Replacements in an antibody Fv against a Bacteroidales aminoglycoside phosphotransferase domain-containing protein

Target sequence, possibly one domain of the protein (residues carry no prefix): MNYPSISDYIEALRDAEDSLSELKDLRLVYDDQGHPIMSSGNFAVVFKMQTPTGEYHALKCFLRDQEERSERYRMIAEELQYVQSTYLVKFRYLESELFVDVPNTGGEEYPVLLMDWVDGIPLDQYLKTIINKS

Starting Fv (heavy chain H: and light chain L:, each numbered sequentially): VH: QVQLKESGPGLVAPSQSLSITCTVSGFSLTSYAINWVRQPPEKGLEWLGMIAADDKTNYNSALKSRLSITKDNSKSQVFLKMNSLQTDDTARYYCAMYSLLEPKAYWGQGTLVTVSA VL: NIMMTQSPSSLAVSAGEKVTMSCKSSQSLNRNKNNIYYLAWYQQKPGQSPKLLIYWASNRASGVPDRFTGSGSGTDFTLTINSVQTEDLAVYYCHQYYSGSTFGGGTKLEIK

Structure prediction before any mutation:
Amino acid sequence: MNYPSISDYIEALRDAEDSLSELKDLRLVYDDQGHPIMSSGNFAVVFKMQTPTGEYHALKCFLRDQEERSERYRMIAEELQYVQSTYLVKFRYLESELFVDVPNTGGEEYPVLLMDWVDGIPLDQYLKTIINKS
Amino acid sequence: QVQLKESGPGLVAPSQSLSITCTVSGFSLTSYAINWVRQPPEKGLEWLGMIAADDKTNYNSALKSRLSITKDNSKSQVFLKMNSLQTDDTARYYCAMYSLLEPKAYWGQGTLVTVSA
Amino acid sequence: NIMMTQSPSSLAVSAGEKVTMSCKSSQSLNRNKNNIYYLAWYQQKPGQSPKLLIYWASNRASGVPDRFTGSGSGTDFTLTINSVQTEDLAVYYCHQYYSGSTFGGGTKLEIK
């Protein structure tokens, strides 16, 4: 499966009401220069998103396929049920949520991870901290 | 765990002002909106207004001239002020938030305010 | 302001029966072409805070049993309880969140 580039994801999310399935009312948040507020690494890009009612969320989109990603997030979600934490206790992994028209391959639906918008610490690092303490 | 708790005066005289504090935990007011809703005894729910993550407010148009919602993000507190109280303002006052992450709505248990001479 | 009208104001049924209740808005609750309707249903049991059952007219909130089904579009919405349980005794409110927020007057469900 060819995964989208960052620019492919931005283009899809500019048209979020047509591209998102369950999260159709989320919209990209832009900086003062008109660029999407985002953070990227080798495996994923995270966008700041806003609801119509003024909440902020992070939408994590994946830049490459990884084996058993869905199962790993399911296991993390189960373990979080038993953890006492003051912040970021939940996320939603959505398997076929974001339609992206990737050039020369046609369109496909890609998974996303919905989280709280949290500055300063990646979710993966935070989740590892919570899991290791339990 | 997400929690909201309302704290108010209980009894208020007519024509006076109401102040209620919503203290929250388990989420940040910099990312979540807070709604205020009241319920008179034996009656339905009435939305009062809200304050968004970016401090924008929206109020029930019928009550807007009497309402003010503010917050202190660092204290995790949201404040409802209502002026010129009358006996028909007697109600249980709730604060609430919505989490898209479950999804689920979270409500406080509410605080009863009685407006009586 | 968007007005919300619920009917009936009350009803009583036996456990296991199917219940439907209606909610009508004074204007359409769809903001865009994606067919999302900004309509929720809340359940309030005696002495409790309201509990979200349905959002976007037809989506169940977390932990809501699948006997609760929301449907409808435009201005006409329905909550259905497919096999009523004794613990379903409550007042049910529809709620628009398209522009500001408005609750309906409620439908009281009693179990015989």
């Amino acid at each position: 499966m060819n995964y989208p580039s960052i620019s492919d994801y931005i283009e899809a999310l500019r048209d979020a009401e047509d591209s998102l399935s369950e999260l159709k009312d989320l919209r990209l948040v832009y900086d003062d220069q008109g660029h999407p507020i985002m953070s990227s690494g080798n495996f994923a890009v995270v966008f700041k998103m806003q609801t119509p009612t003024g909440e902020y969320h992070a939408l994590k989109c994946f830049l490459r396929d990884q084996e058993e990603r869905s199962e790993r997030y399911r296991m993390i979600a189960e373990e979080l049920q038993y953890v006492q934490s003051t912040y970021l206790v939940k996320f939603r992994y959505l398997e076929s949520e974001l339609f992206v028209d990737v050039p020369n391959t046609g369109g496909e639906e890609y998974p996303v991870l919905l989280m709280d918008w949290v500055d300063g610490i990646p979710l993966d690092q935070y989740l590892k901290t919570i899991i290791n303490k339990s | 765990q997400v929690q909201l708790k309302e704290s108010g005066p209980g009894l208020v005289a007519p024509s006076q002002s109401l102040s209620i504090t919503c203290t929250v935990s388990g989420f940040s007011l910099t990312s979540y909106a807070i709604n205020w809703v009241r319920q008179p005894p034996e009656k339905g729910l009435e939305w009062l207004g809200m304050i968004a993550a970016d401090d924008k407010t929206n109020y029930n148009s019928a009550l807007k001239s009497r309402l003010s919602i503010t917050k202190d993000n660092s204290k995790s507190q949201v404040f409802l002020k209502m002026n010129s109280l009358q006996t028909d303002d007697t109600a249980r006052y709730y604060c609430a938030m919505y989490s898209l992450l479950e999804p689920k709505a979270y409500w406080g248990q509410g605080t009863l305010v009685t407006v009586s001479a | 302001n968007i007005m919300m009208t619920q009917s009936p104001s009350s009803l009583a049924v036996s456990a296991g029966e199917k219940v439907t209740m209606s909610c009508k808005s004074s204007q359409s609750l769809n903001r865009n072409k994606n067919n999302i309707y900004y309509l929720a249903w809340y359940q309030q049991k005696p002495g409790q805070s309201p509990k979200l059952l349905i959002y976007w007219a037809s989506n169940r909130a977390s932990g809501v049993p699948d006997r609760f089904t929301g449907s409808g579009s435009g201005t006409d919405f329905t909550l259905t309880i497919n096999s009523v349980q004794t613990e379903d005794l409550a007042v049910y409110y529809c709620h628009q969140y398209y522009s500001g927020s408005t609750f309906g007057g409620g439908t009281k469900l009693e179990i015989k």

Every structure and outcome here is a computed prediction, and nothing has been measured.

1. H:A105V is predicted to be helpful relative to the starting Fv. Neither alanine nor valine at this CDR-H3 position keeps a steady contact with the target. The gains appear elsewhere: framework residue H:V2 now rests against L88, and H:G26 forms a backbone-to-backbone hydrogen bond with it. The larger, branched side chain may shift neighbouring parts of the heavy chain, though the contacts do not show how. This candidate becomes the working design.

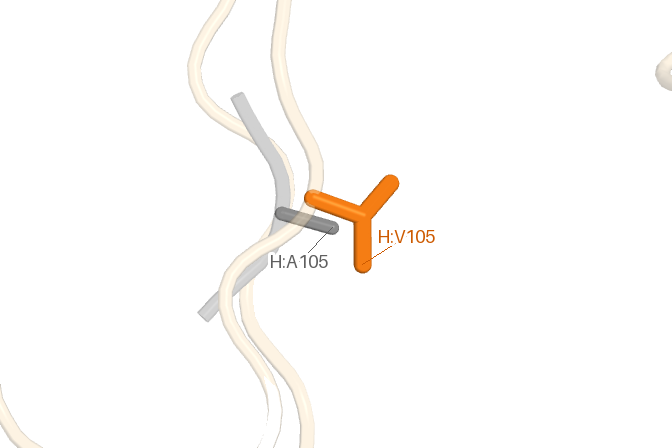
H:A105V has no target residue near enough to draw; close-ups show the old side chain in gray, the new one in orange and target residues in blue. Throughout, dashed lines are the polar contacts of just the one model drawn; the text goes by what most predictions agree on, which may be fewer bonds.

2. The pair H:L100R + L:N32D is also predicted to be helpful. In CDR-H3, H:L100 lay against L23, L26, H57 and L114, with a backbone hydrogen bond to R92. Arginine keeps H57, touches T51, and uses its charged tip to form a salt bridge with D25 and a hydrogen bond to the E22 backbone. The bond to R92 passes to H:L101, and H:V2 loses L88. In CDR-L1, L:N32 touched E17, and the aspartate sits near that same acid. Both new residues thus have a like-charged neighbour, R92 in the arginine's case. The new polar bonds plausibly outweigh this, but neither replacement can be credited alone. Both are carried forward.

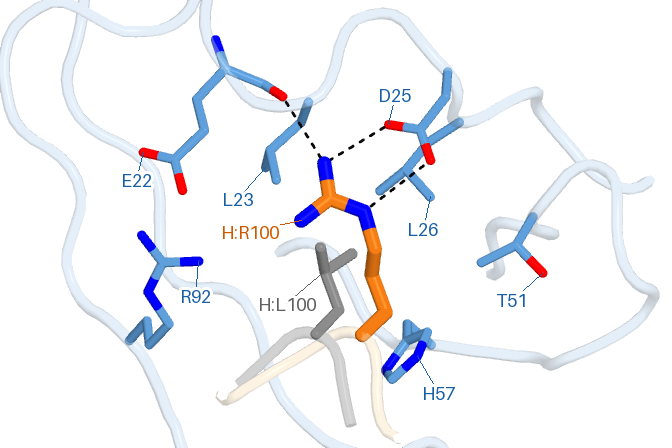
H:L100R is shown with target residues E22, L23, D25, L26, T51, H57 and R92.

3. For H:Y32L + H:D54F, the prediction is very harmful. H:Y32 in CDR-H1 lies against E55 and H57 and hydrogen-bonds to D116, while H:D54 in CDR-H2 only grazes Y56. The candidate cannot be placed reliably on the target, so its new contacts are unknown. Leucine lacks both the ring and the hydroxyl of tyrosine, a likely cost, although the bulky phenylalanine could also be responsible. Neither is kept.

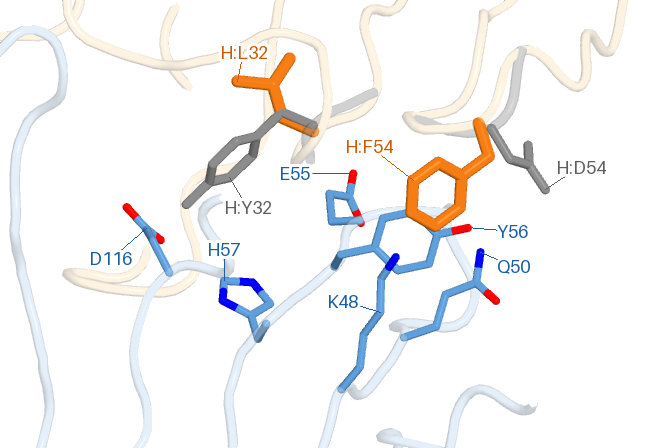
H:Y32L + H:D54F is overlaid on the earlier design's pose, near Q50, E55, Y56, H57 and D116.

4. L:Y98A, in CDR-L3, is predicted to be helpful. The position has no lasting target contact before or after, so it offers no direct explanation. On the heavy chain, however, H:V2 regains L88, H:A52 meets G54, and H:D54 settles against Y56. Removing a large ring may let the Fv seat itself a little differently. The alanine joins the working design.

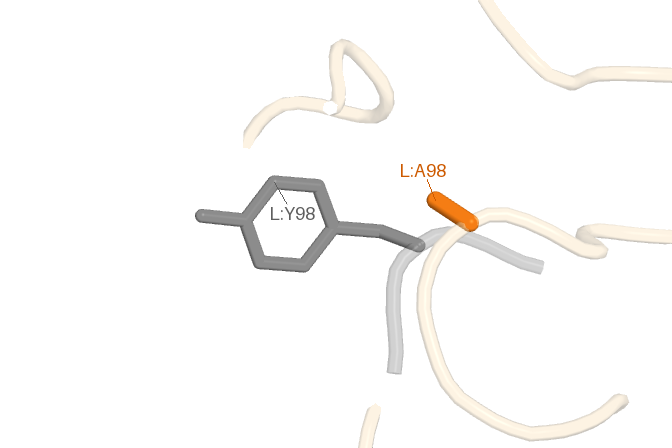
L:Y98A is shown with no target residue close enough to appear.

5. H:A33G + H:L101G is predicted to be severely harmful. H:A33 in CDR-H1 touches G54, and H:L101 in CDR-H3 nestles among H57, K90, F91, L114, M115 and D116, mostly strand residues. With the glycines, no dependable binding arrangement emerges. Stripping away the leucine probably leaves a broad patch uncovered, and glycine may also loosen either loop. The two effects cannot be separated, and the working design stands.

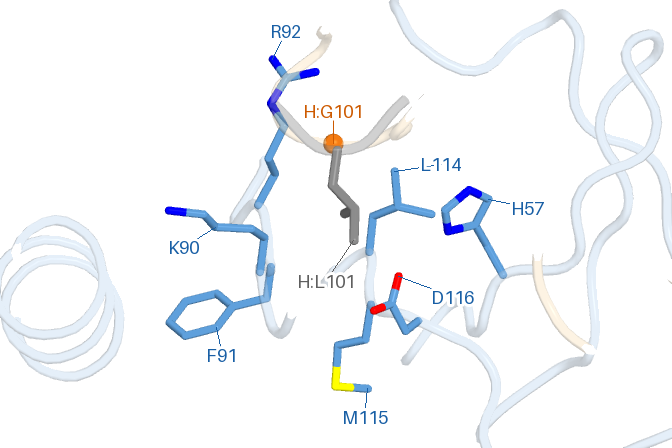
H:L101G is superimposed on the earlier pose, with H57, K90, F91, R92, L114, M115 and D116.

6. The CDR-H1 pair H:F27L + H:Y32I is predicted to be very harmful. H:F27 only brushed Y87 and L88, and its leucine successor brushes D116. H:Y32 had contacted E55, H57, L88 and D116, hydrogen-bonding to the last, whereas isoleucine retains just a faint touch on E55. H:V2 also loses L88. As in candidate 3, an aliphatic side chain cannot reproduce the tyrosine's reach or hydrogen bond, which may explain the result, though H:F27L could contribute. Both are dropped.

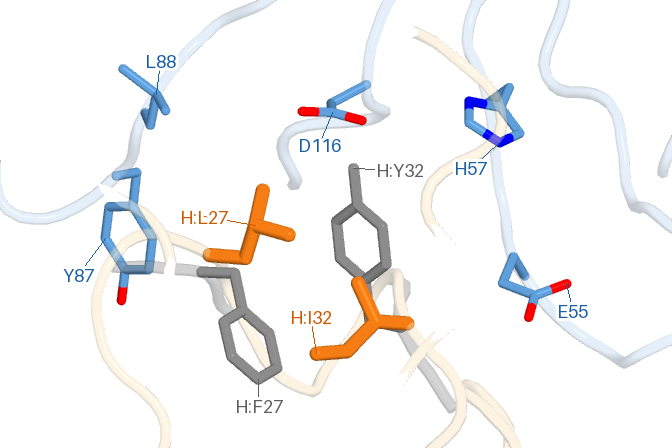
H:F27L + H:Y32I is shown beside E55, H57, Y87, L88 and D116.

7. On its own, H:R100G is predicted to be strongly harmful. The arginine supplied the D25 salt bridge and the hydrogen bond to the E22 backbone, and without it the model finds no convincing placement. Since leucine supported an interface here earlier, lost charge is unlikely to be the whole story. Glycine probably also leaves empty space and makes CDR-H3 more flexible. Arginine stays.

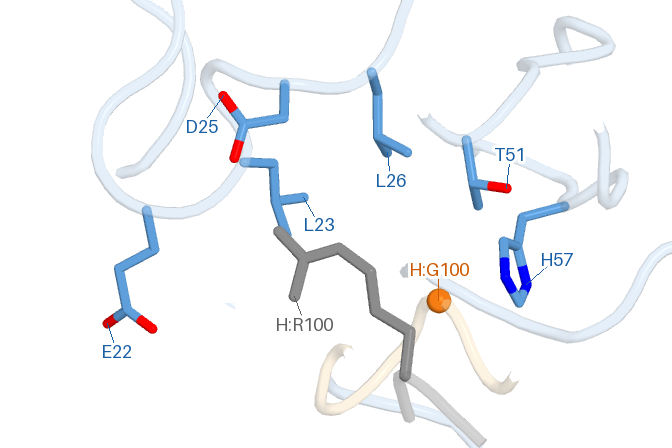
H:R100G is shown with E22, L23, D25, L26, T51 and H57.

8. L:N34V is predicted to be highly harmful. This CDR-L1 asparagine touches E17 and K24 and makes a backbone hydrogen bond to E17. With valine, the position of the Fv becomes uncertain. Valine has the same backbone bonding groups, so the trouble may be that its branched, nonpolar side chain distorts the loop or suits the charged neighbours poorly. The working design keeps asparagine.

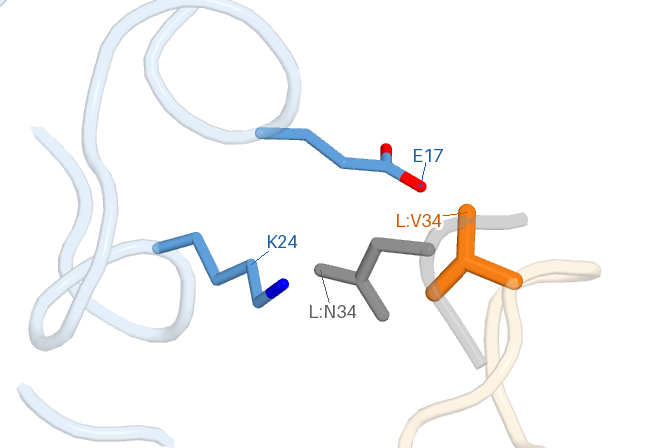
L:N34V is laid over the earlier pose, next to E17 and K24.

9. With H:D54E + H:R100K, the predicted effect is very harmful. In the working design, H:D54 hydrogen-bonds to Q50 and lies against Y56, while H:R100 engages E22 and D25. The candidate yields no trustworthy complex even though both charges are preserved. Geometry may matter: glutamate is longer than aspartate, and lysine lacks arginine's flat, multi-donor tip. Either could be the cause, and neither is adopted.

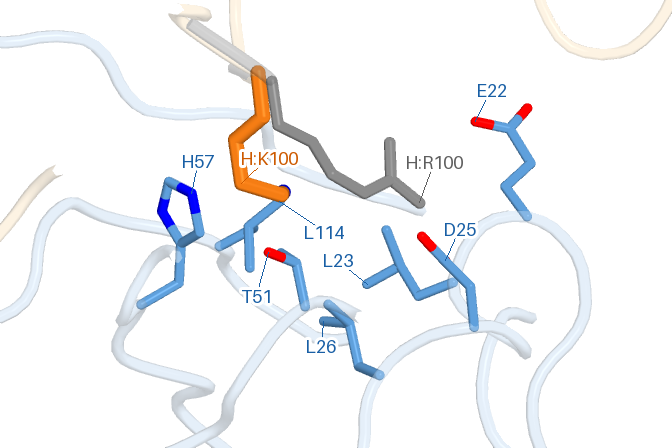
H:R100K is placed on the earlier pose, among E22, L23, D25, L26, T51, H57 and L114.

10. H:G26R is predicted to be harmless, leaving things about level. The CDR-H1 glycine made a backbone hydrogen bond with L88, and arginine instead leans on Y87. One interaction seems to compensate for the other, suggesting room for a large side chain beside this target loop. With no clear gain, glycine remains.

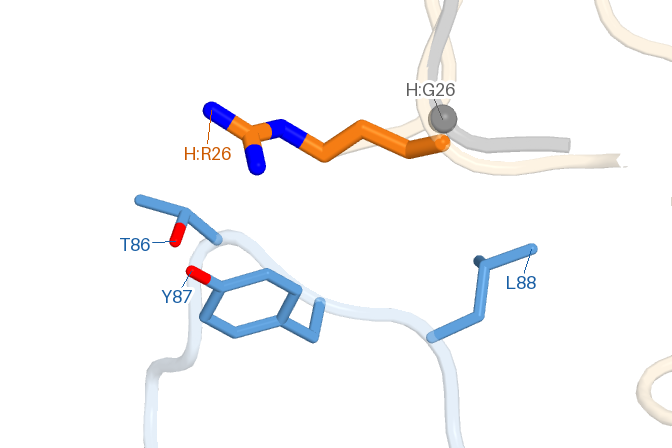
H:G26R is shown with T86, Y87 and L88.

11. Together, H:I34V + L:D32Y are predicted to be harmful. Position H:34 in CDR-H1 has no steady target contact with either residue. L:D32, though still next to E17, forms a salt bridge with R27 in the working design. Tyrosine gives this up and touches P52, while H:A52 loses G54. The missing charge pair is a reasonable explanation, but an indirect effect of the valine is also possible. The candidate is set aside.

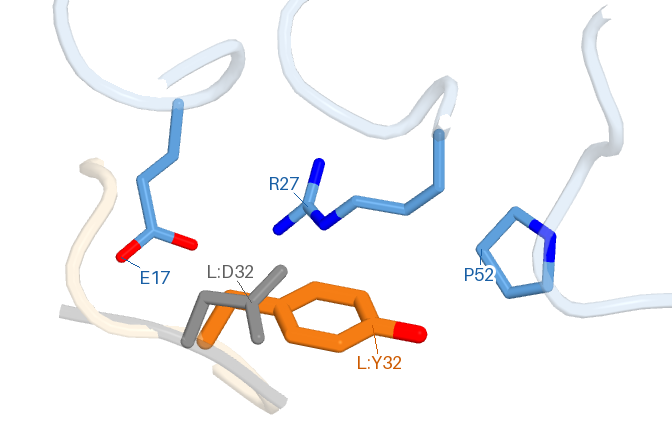
L:D32Y is shown with E17, R27 and P52.

12. H:D55G + H:R100A is predicted to be harmful. Position H:55 in CDR-H2 stays out of regular contact. H:A100 has a backbone hydrogen bond to R92 but loses the bonds to E22 and D25. The interface rearranges: H:A33 gains E55, H:L101 gains L88 and L:W56 gains K24, while H:V2, H:A52 and H:D54 lose their packing against L88, G54 and Y56, respectively. The setback is smaller than with H:R100G, perhaps because alanine restrains the backbone more, though H:D55G clouds that comparison. The working design is unchanged.

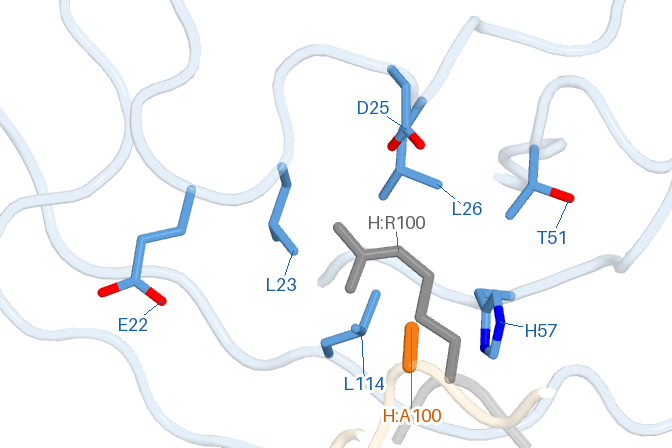
H:R100A is shown with E22, L23, D25, L26, T51, H57 and L114.

13. The prediction for H:D54N + H:L101I is very harmful. These replacements alter the aspartate that bonds to Q50 and the leucine seated among H57, K90, F91, L114, M115 and D116, and no reliable placement results. Asparagine removes a charge, while isoleucine branches nearer the backbone and may fit that patch badly. The blame cannot be divided, and both are discarded.

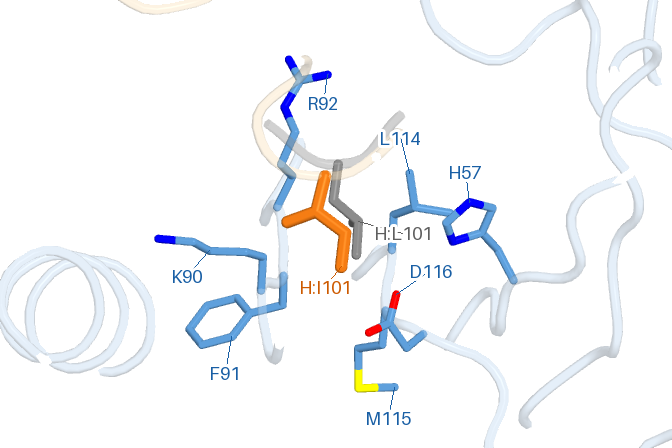
H:L101I is overlaid on the earlier pose, with H57, K90, F91, R92, L114, M115 and D116.

14. H:S99A + L:D32E is predicted to be helpful. In CDR-H3, serine and alanine alike only skim L88. L:E32 keeps the R27 salt bridge and remains near the like-charged E17, though it no longer rests against it, and L:I36 gains contact with D25. The longer acid may reach R27 more comfortably, but the alanine could equally contribute. Both enter the working design.

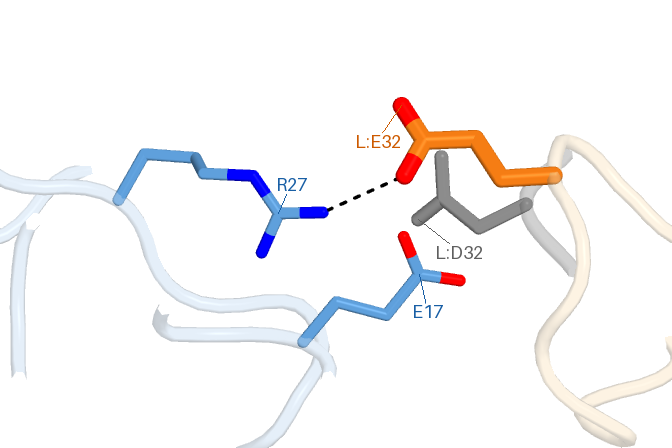
L:D32E is shown with E17 and R27.

Candidate 14 is the best design overall, predicted to be far better than the start and to have a confidently modelled interface. It carries H:S99A + H:L100R + H:A105V + L:N32E + L:Y98A.

Final sequence: VH: QVQLKESGPGLVAPSQSLSITCTVSGFSLTSYAINWVRQPPEKGLEWLGMIAADDKTNYNSALKSRLSITKDNSKSQVFLKMNSLQTDDTARYYCAMYARLEPKVYWGQGTLVTVSA VL: NIMMTQSPSSLAVSAGEKVTMSCKSSQSLNREKNNIYYLAWYQQKPGQSPKLLIYWASNRASGVPDRFTGSGSGTDFTLTINSVQTEDLAVYYCHQYASGSTFGGGTKLEIK

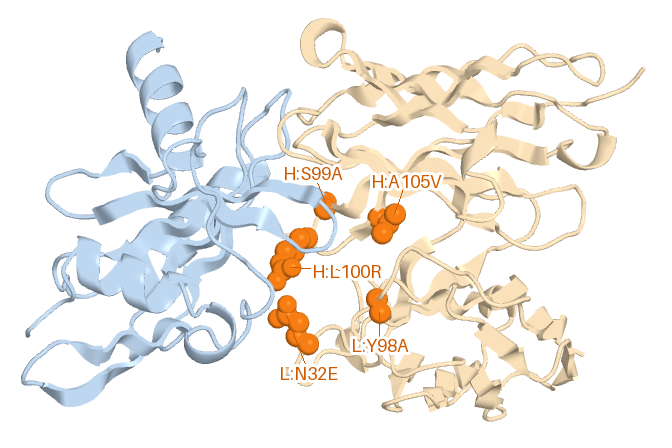
The whole final complex is shown with the target in pale blue, the binder in pale orange and side chains that differ from the start as orange spheres.

For this target, the predictions favor leucine at H:101 against the strand patch around H57, L114 and M115, arginine at H:100 pairing with D25, and tyrosine at H:32 hydrogen-bonding to D116. They also favor aspartate at H:54 near Q50 and Y56, alongside backbone hydrogen bonds from H:S31 to Y56 and from H:A53 to G54. On the light chain, the preferred arrangement has an acid at L:32 facing R27, lysine at L:33 pairing with D18, and asparagine at L:34 beside E17 and K24. Positions without steady contact, such as H:105 and L:98, are worth exploring too.

The clearest things to avoid are glycine at H:100 and valine at L:34, each tested alone. Aliphatic residues at H:32, any departure from H:D54 or H:L101, and lysine or alanine at H:100 also fare poorly in the predictions. Those were only tried in pairs, so the evidence is less direct, but it suggests that keeping a similar charge or size is not enough at this interface.